# Recognition of an ArsR family regulator by a nanobody

A protein surface that mixes hydrocarbon with charge poses a double problem: a binder must cover the nonpolar groups while giving any polar group it buries a substitute for water. The site considered here, on an ArsR family DNA-binding transcriptional regulator from Gammaproteobacteria, is such a surface. Leucines and valines lie among glutamate, lysine and arginine, spread over helices, a strand and loops.

Target sequence: MTEPMTPTSLFKCLADDTRTKITLLIVSEGELCVCELTAALDQSQPKISRHLALLRSAGLLMDRRQGQWVYYRLHPELPEWVTAILKEVVDANQQWLEAEAKRLCDMNGRPVNQAVCN

Starting nanobody (VHH): QLQLVESGGGLVQAGGSMRLSCAASGTNGVVTTGWHRQAPGKQRELVAKITLLGPYYDDSVKGRFTISRDNTKNTVYLQMNSLKVEDTAVYYCAATLILDPDNPYWGQGTQVTVSS

Computed backbone of the complex, before any changes:
């Protein structure tokens, strides 16, 4: 049985710009696939996949497969203090995510579920 | 369990204004709240929604309606200005939770009637 998420383990896995942005975009959208994250972060798929593996291993995200797509969402067993922190960070730092949000909205070939675009 | 209570509907003359409220209780995990409306004989349609990254509006209400959120009250508002008879509908609040993004929760609806 994996250890419960602690404050240190949460902050350690988020001590990286890319992993933090991945996590906050998922909080905002609910779920994102690897291709959406690659486009939003404007980074190579191997680099994004490596960060996702670290976030999954830390217990912050979980993946599911639907057809050819692998989607990532917040782990459904996360405690309320974790989700409260993540919501507050997004609310206070929307400007920090502007470029990523725009690239996501401008992306061709997105799956149908598009909650963040205006 | 998440519960949504809409309020603020009623009768208003064309050109008038009205504010709807959607109060959430039972959890603090709401990340998206939206307003949908259903006119008689029509399908329910999205009017506006507010996510953690900002608001979205259907083209039919852009410039007339404003969605906003008060996190201290866990309440989302829809300010409706310059109302038209075609805005007449039952307005439903819908919300999604941070850990359950595929399953929106719905309020019971509030009637908005715009008279000519």
């Amino acid at each position: 049985m994996t250890e419960p998420m602690t404050p240190t383990s949460l902050f350690k896995c988020l001590a990286d710009d890319t992993r933090t942005k991945i996590t906050l975009l998922i909080v905002s959208e609910g779920e994102l696939c690897v291709c959406e994250l690659t486009a939003a972060l404007d980074q190579s798929q191997p680099k994004i996949s490596r960060h996702l593996a670290l976030l999954r291993s830390a217990g912050l995200l979980m993946d599911r497969r639907q057809g050819q797509w692998v989607y990532y969402r917040l782990h459904p067993e996360l405690p309320e203090w974790v989700t409260a922190i993540l919501k507050e960070v997004v609310d206070a730092n929307q400007q920090w995510l502007e470029a990523e949000a725009k690239r996501l909205c401008d992306m061709n070939g997105r799956p149908v579920n598009q909650a963040v675009c205006n | 369990q998440l519960q949504l209570v809409e309020s603020g509907g009623g009768l208003v003359q064309a050109g008038g204004s009205m504010r709807l409220s959607c109060a959430a209780s039972g959890t603090n995990g709401v990340v998206t709240t939206g307003w949908h409306r259903q006119a008689p004989g029509k399908q329910r349609e999205l009017v506006a929604k507010i996510t953690l990254l900002g608001p979205y509006y259907d083209d039919s209400v852009k410039g007339r309606f404003t969605i906003s959120r008060d996190n201290t009250k866990n309440t989302v508002y829809l300010q409706m200005n310059s109302l038209k008879v075609e805005d007449t509908a039952v307005y439903y609040c819908a919300a999604t939770l941070i850990l359950d993004p595929d399953n929106p929760y719905w309020g019971q609806g509030t009637q908005v009637t715009v008279s000519s």

Residues are numbered sequentially along each chain, without an antibody numbering scheme. Every structure and binding outcome described here is a computational prediction, and none has been measured.

In the starting model, the binder's CDR1 loop meets target K87, CDR2 reaches from target S28 and Q94 to the C-terminal tail, and CDR3 lies against target R73, L74 and T83. Each variant is made from the running best, initially this starting design, and compared with it.

## L52I

Binder L52, in CDR2, rests against target K87 and V90 and makes a backbone hydrogen bond with Q94. Changing it to isoleucine is predicted to leave binding about the same, so leucine stays.

I52 keeps the hydrogen bond and touches target V90 and Q94. Elsewhere, binder Y56 gains contact with target V116, while binder V30 loses its backbone hydrogen bond to K87. Either aliphatic isomer appears to fit.

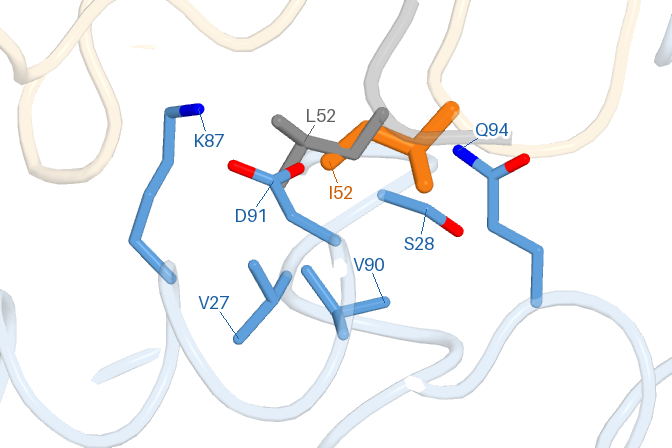
L52I is shown with the old side chain in gray, the new one in orange and target residues, including K87, V90 and Q94, in blue. Only one of the repeated predictions is pictured each time, with dashes for its possible hydrogen bonds; the description keeps to bonds found in a majority of the models.

## P55T

Threonine replaces binder P55, a CDR2 residue with a backbone hydrogen bond to target N118. Affinity is expected to be much as before, and the change is not kept.

T55 only grazes target C117 and N118, although binder L52, L53 and L99 pick up contacts with target S28, V90 and R73, respectively. These gains may offset the lost bond.

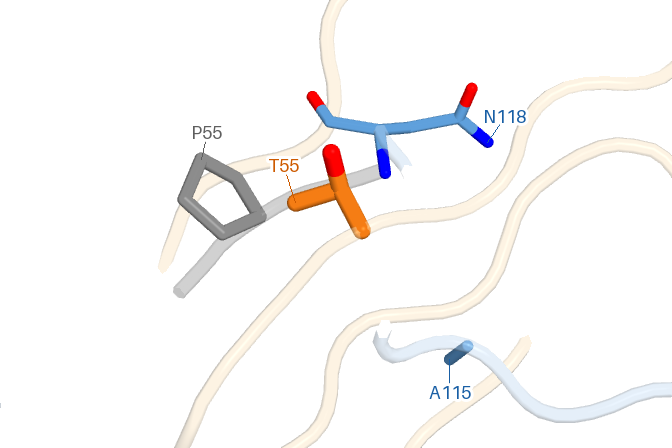
P55T is shown beside target A115 and N118.

## L99Y

In CDR3, binder L99 nestles among target L74, P76, L78 and T83. Tyrosine in its place is predicted to impair binding severely, and the starting design remains the running best.

The variant has no reliably modelled pose, so its contacts are unknown. The leucine's largely nonpolar surroundings may be too confined for a long aromatic side chain tipped with a hydroxyl.

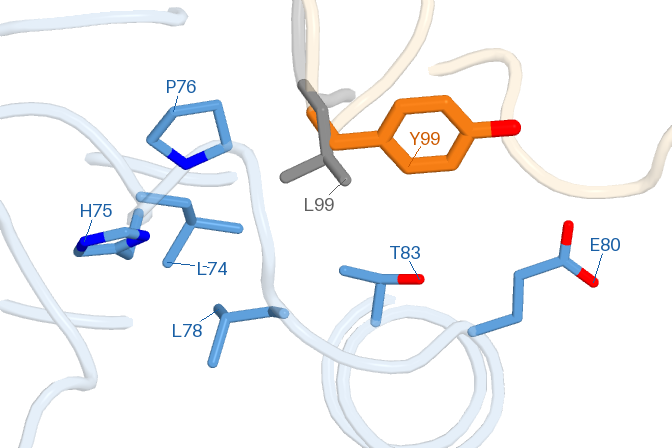
L99Y is shown with target L74, P76, L78 and T83.

## P101Y

Binder P101, also in CDR3, lies against target G30 and R73. The change to tyrosine is predicted to improve binding, and this variant becomes the running best.

Y101 retains the contact with G30 and forms a hydrogen bond to the backbone of target V27. Binder D102 also no longer sits near the like charge of target E31. The new bond and the reduced repulsion plausibly outweigh two losses, the backbone bond from binder V30 to target K87 and the contact of binder I98 with V27.

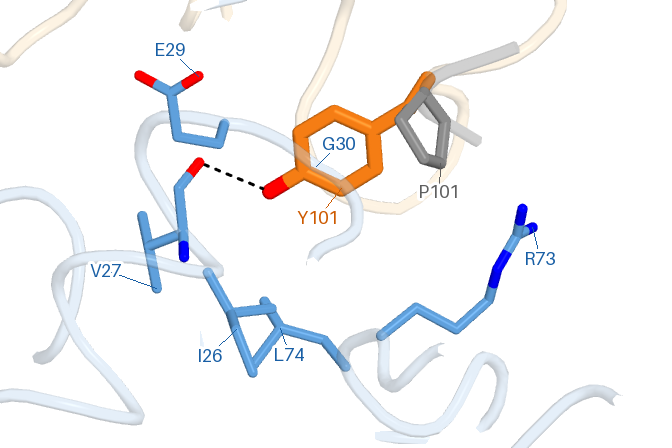
P101Y is shown with target V27, G30 and R73.

## L99Y in the presence of Y101

With Y101 in place, binder L99 touches target L74, P76 and T83, and it is again changed to tyrosine. This is expected to reduce affinity greatly, so leucine is retained.

Once more, no trustworthy pose emerges. The repeated result suggests that the difficulty lies at position 99 itself, whether proline or tyrosine occupies position 101.

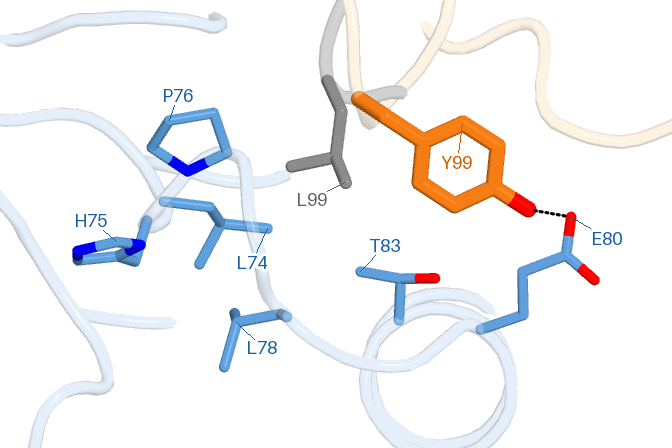
L99Y in the Y101 design is shown with target L74, P76 and T83.

## L99I

The same binder leucine, in contact with target L74, P76 and T83, now becomes isoleucine. The change is predicted to impair binding sharply and is discarded.

This complex cannot be modelled with confidence either. Isoleucine matches leucine in size and is similarly hydrophobic, but it branches one carbon closer to the backbone. Taken with the tyrosine results, this suggests that the position depends on leucine's particular shape.

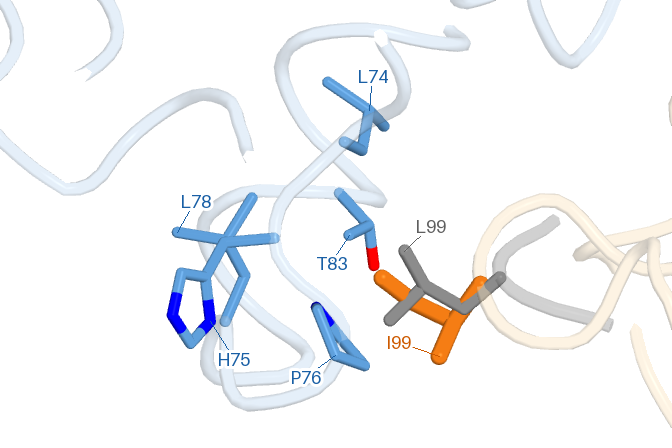
L99I is shown among target L74, H75, P76, L78 and T83.

## G29N

Binder G29, in CDR1, makes only glancing contact with target K87. Asparagine here has no appreciable effect on predicted binding, and glycine stays.

N29 likewise only brushes K87, which suggests a peripheral position. Farther away, binder L46 meets target A115, and binder Y56 hydrogen-bonds to target E29 and touches C105, without evident benefit.

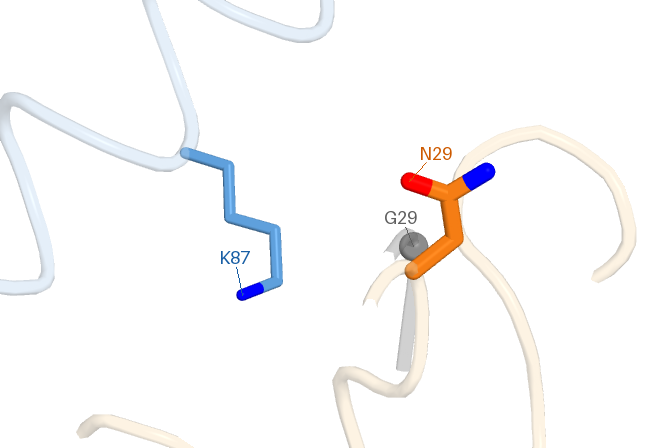
G29N is shown next to target K87.

## L53N

Asparagine replaces binder L53, a CDR2 residue that sits against target S28, L97 and A101. The change is expected to reduce affinity by a wide margin and is dropped.

No dependable pose is available to explain the loss. A reasonable inference is that a shorter, polar amide covers L97 and A101 poorly and is costly to remove from water.

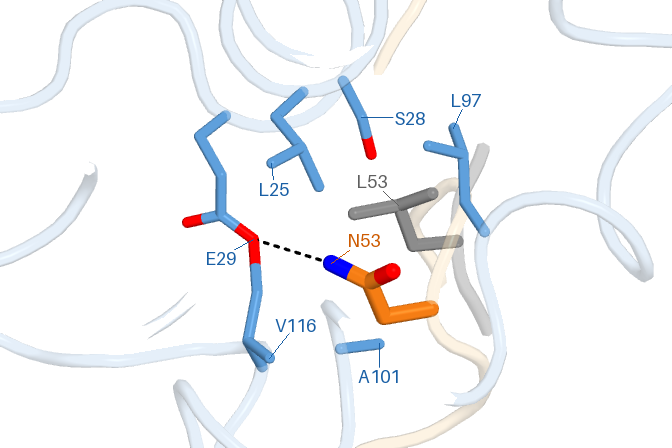
L53N is shown with target L25, S28, L97 and A101.

## G54L

Binder G54, the next residue in CDR2, has no persistent contact with the target. Giving it a leucine side chain is predicted to improve binding greatly. The variant, carrying both L54 and Y101, becomes the running best.

L54 lies against A101 and L104 on a target helix. Binder T51 gains a hydrogen bond to target S28 and packing against E29, and binder V31 gains contact with target K87. The leucine probably buries nonpolar surface that glycine leaves uncovered, and it may help seat the rest of the loop.

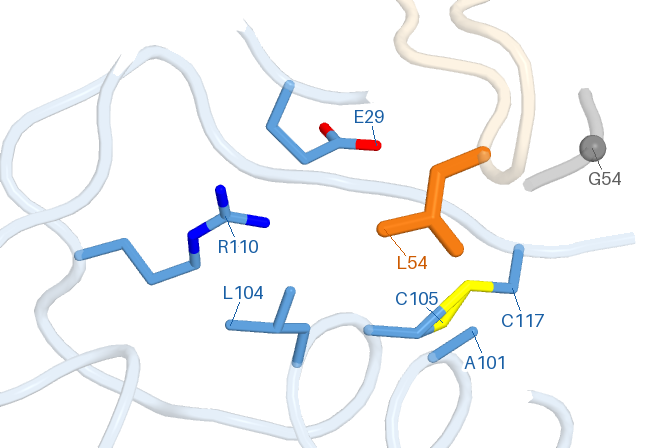
G54L is shown with target A101, L104 and C105.

## T51Y

Binder T51, in CDR2, now hydrogen-bonds to target S28 and E29 and also presses against E29. Exchanging it for tyrosine is expected to reduce affinity steeply, so threonine remains.

Y51 touches both residues but hydrogen-bonds to neither. Binder L54 loses target L104 and binder Y56 loses its packing against target R110, although binder R69 gains a salt bridge with target D91. Tyrosine seems to hold its hydroxyl too far out to replace threonine's, while its bulk disturbs the neighbors.

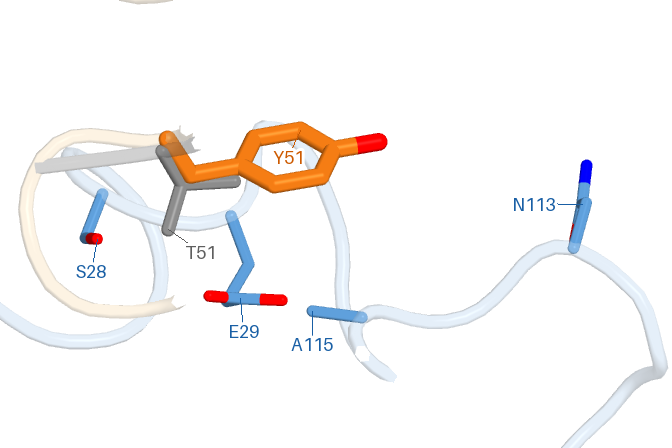
T51Y is shown with target S28 and E29.

## N28Q

In CDR1, binder N28 makes a backbone hydrogen bond with target K87. Lengthening it to glutamine leaves the expected affinity essentially unchanged, and the change is not adopted.

Q28 makes the same bond, consistent with an interaction that depends little on side-chain length. Binder Y56 gains packing against target E29, and binder Y57 a main-chain hydrogen bond with target V116, to no clear advantage.

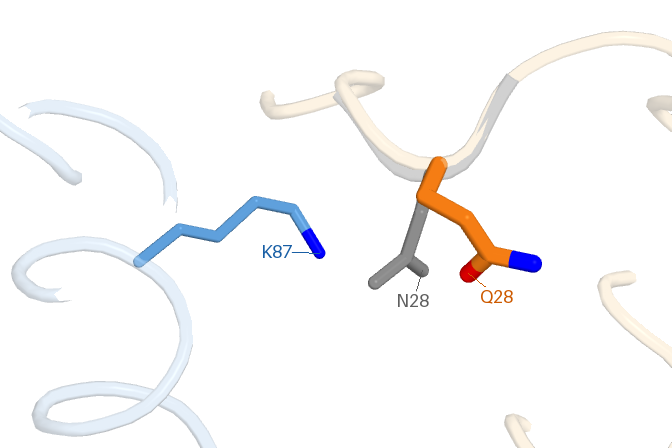
N28Q is shown beside target K87.

## L54I

Isoleucine replaces binder L54, which covers target A101 and L104. Predicted binding holds about level, and the running best keeps leucine.

I54 touches the same pair as well as target E29, C105 and C117, while binder Y56 and Y57 add contacts with the target's tail. The extra contacts bring no evident gain, perhaps because covering A101 and L104 is what matters and both isomers do so.

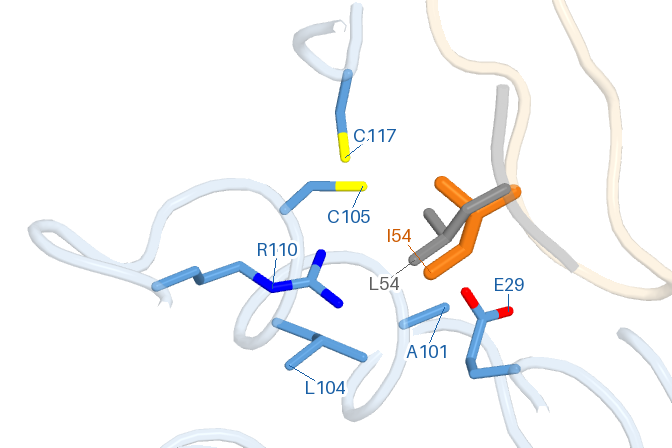
L54I is shown with target E29, A101, L104, C105 and C117.

## L52Y

In the running best, binder L52 contacts target S28, K87 and V90 and makes backbone hydrogen bonds with S28 and Q94. A change to tyrosine is predicted to impair binding and is set aside.

Y52 adds hydrogen bonds to target K87 and D91, and its CDR2 neighbors gain contacts with target E29, V116 and C117. However, the Q94 bond disappears, binder T51 and L53 lose their bonds to S28, and binder V31 parts from K87. The ring may win its new partners at the expense of a more valuable network.

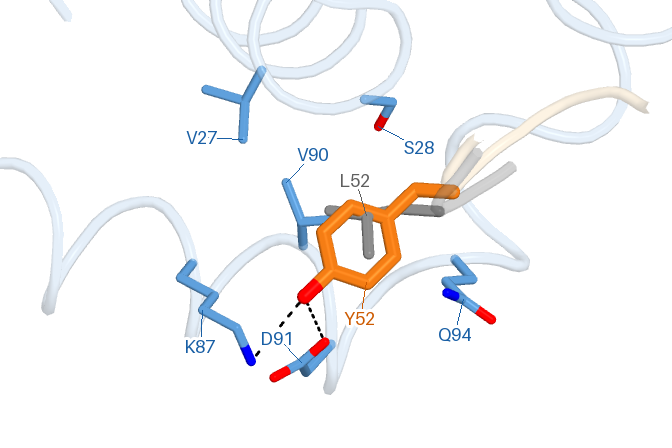
L52Y is shown with target S28, K87, V90, D91 and Q94.

## P55T in the presence of L54 and Y101

Binder P55, which now rests on target C117, is again changed to threonine. The change is expected neither to enhance nor to reduce affinity noticeably, so proline stays.

T55 forms a main-chain hydrogen bond with target N118, as does binder Y57 with target V116. Binder L54 and Y56 gain contacts with target C105 and C117, respectively. The tail appears to accept either arrangement.

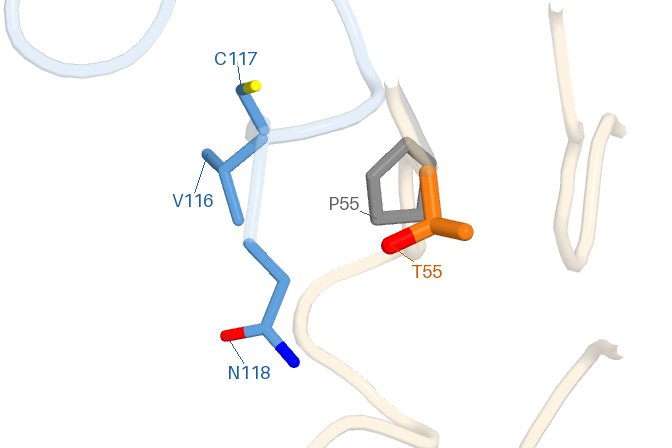
P55T is shown with target V116, C117 and N118.

## L52H

Histidine takes the place of binder L52, which touches target S28, K87 and V90 and has backbone bonds with S28 and Q94. This change is predicted to impair binding severely and is not carried forward.

H52 keeps both backbone bonds but loses K87, as do binder N28 and V31. Binder T51 also loses its bond to S28, while V31 now meets target E29 and G30 and binder L53 meets target A101. Since isoleucine is tolerated in the starting design, the position seems to prefer an aliphatic group, with either ring unsettling nearby contacts.

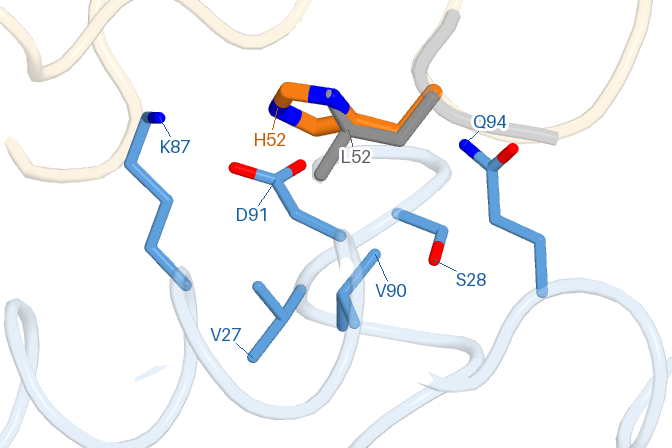
L52H is shown with target S28, K87, V90 and Q94.

## Y56L

Binder Y56, in CDR2, hydrogen-bonds to target E29 and R110 and lies against R110 and A115. Leucine here is expected to reduce affinity, so tyrosine is retained.

L56 touches only target C117, although binder Y57 gains a main-chain bond with target V116. The likely cost is the loss of a ring that can lie along arginine and a hydroxyl that can engage charged groups.

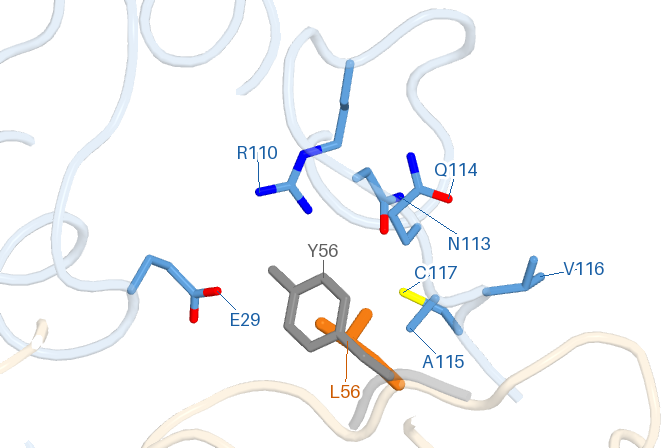
Y56L is shown with target E29, R110, A115 and C117.

## L53K

Binder L53 is now surrounded by target L25, S28, V90, Q94 and L97, with a backbone hydrogen bond to S28. Changing it to lysine is predicted to impair binding greatly, and the running best stands.

K53 retains only the contact with Q94. Binder T51 touches S28 but loses its hydrogen bonds to target S28 and E29, and binder V31 loses target K87. As with asparagine, a strongly hydrated group probably suits this largely nonpolar patch poorly.

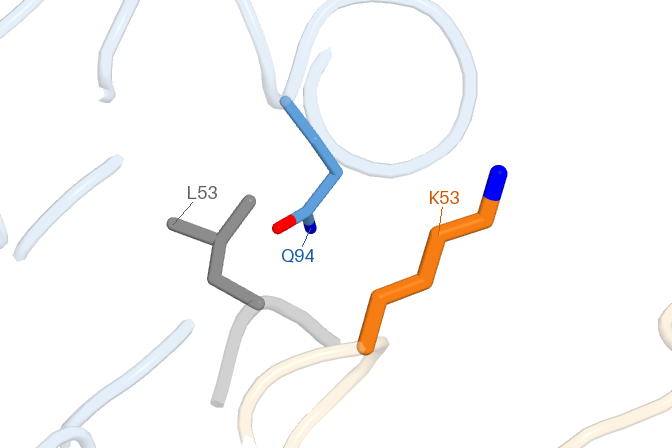
L53K is shown near target Q94, with the old binder superimposed on the new pose.

## The design carrying G54L and P101Y

The best design overall combines G54L and P101Y. Together they are expected to enhance affinity greatly over the starting nanobody, and the interface is modelled with confidence.

Final sequence: QLQLVESGGGLVQAGGSMRLSCAASGTNGVVTTGWHRQAPGKQRELVAKITLLLPYYDDSVKGRFTISRDNTKNTVYLQMNSLKVEDTAVYYCAATLILDYDNPYWGQGTQVTVSS

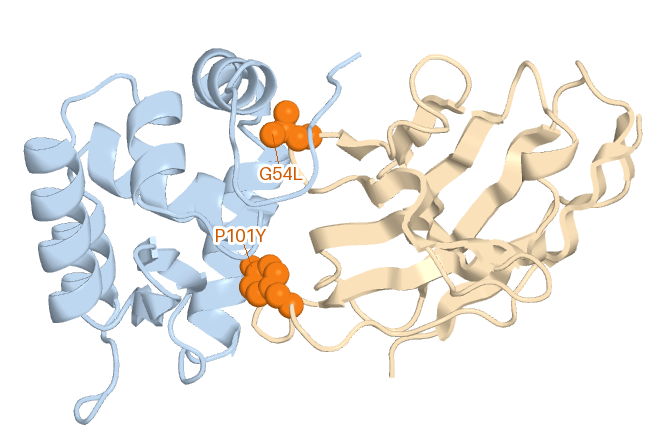
The whole final complex is shown with the target in pale blue, the binder in pale orange and the side chains from G54L and P101Y as orange spheres.

## What this target wants from a binder

The predictions favor aliphatic side chains on three largely nonpolar patches. Binder position 99 calls for leucine against target L74, P76, L78 and T83. Position 53 favors leucine against target L25, V90 and L97, and position 54 takes leucine or isoleucine over target A101 and L104. Nearby, position 52 is also best kept aliphatic beside target V90.

Between these patches, the models favor well-placed hydrogen bonds to the target's V27 to E29 segment. On the binder, a compact T51 serves S28 and E29, Y56 links E29 with target R110, and Y101 reaches the backbone of V27. Binder positions 28, 29 and 55 appear indifferent to the changes tried.

The predictions argue against polar or charged residues at binder position 53, tyrosine or isoleucine at 99, aromatic rings at 51 or 52, and leucine at 56. Added contacts alone are a poor guide to predicted affinity, especially when they come at the cost of the hydrogen bonds around target S28 and E29.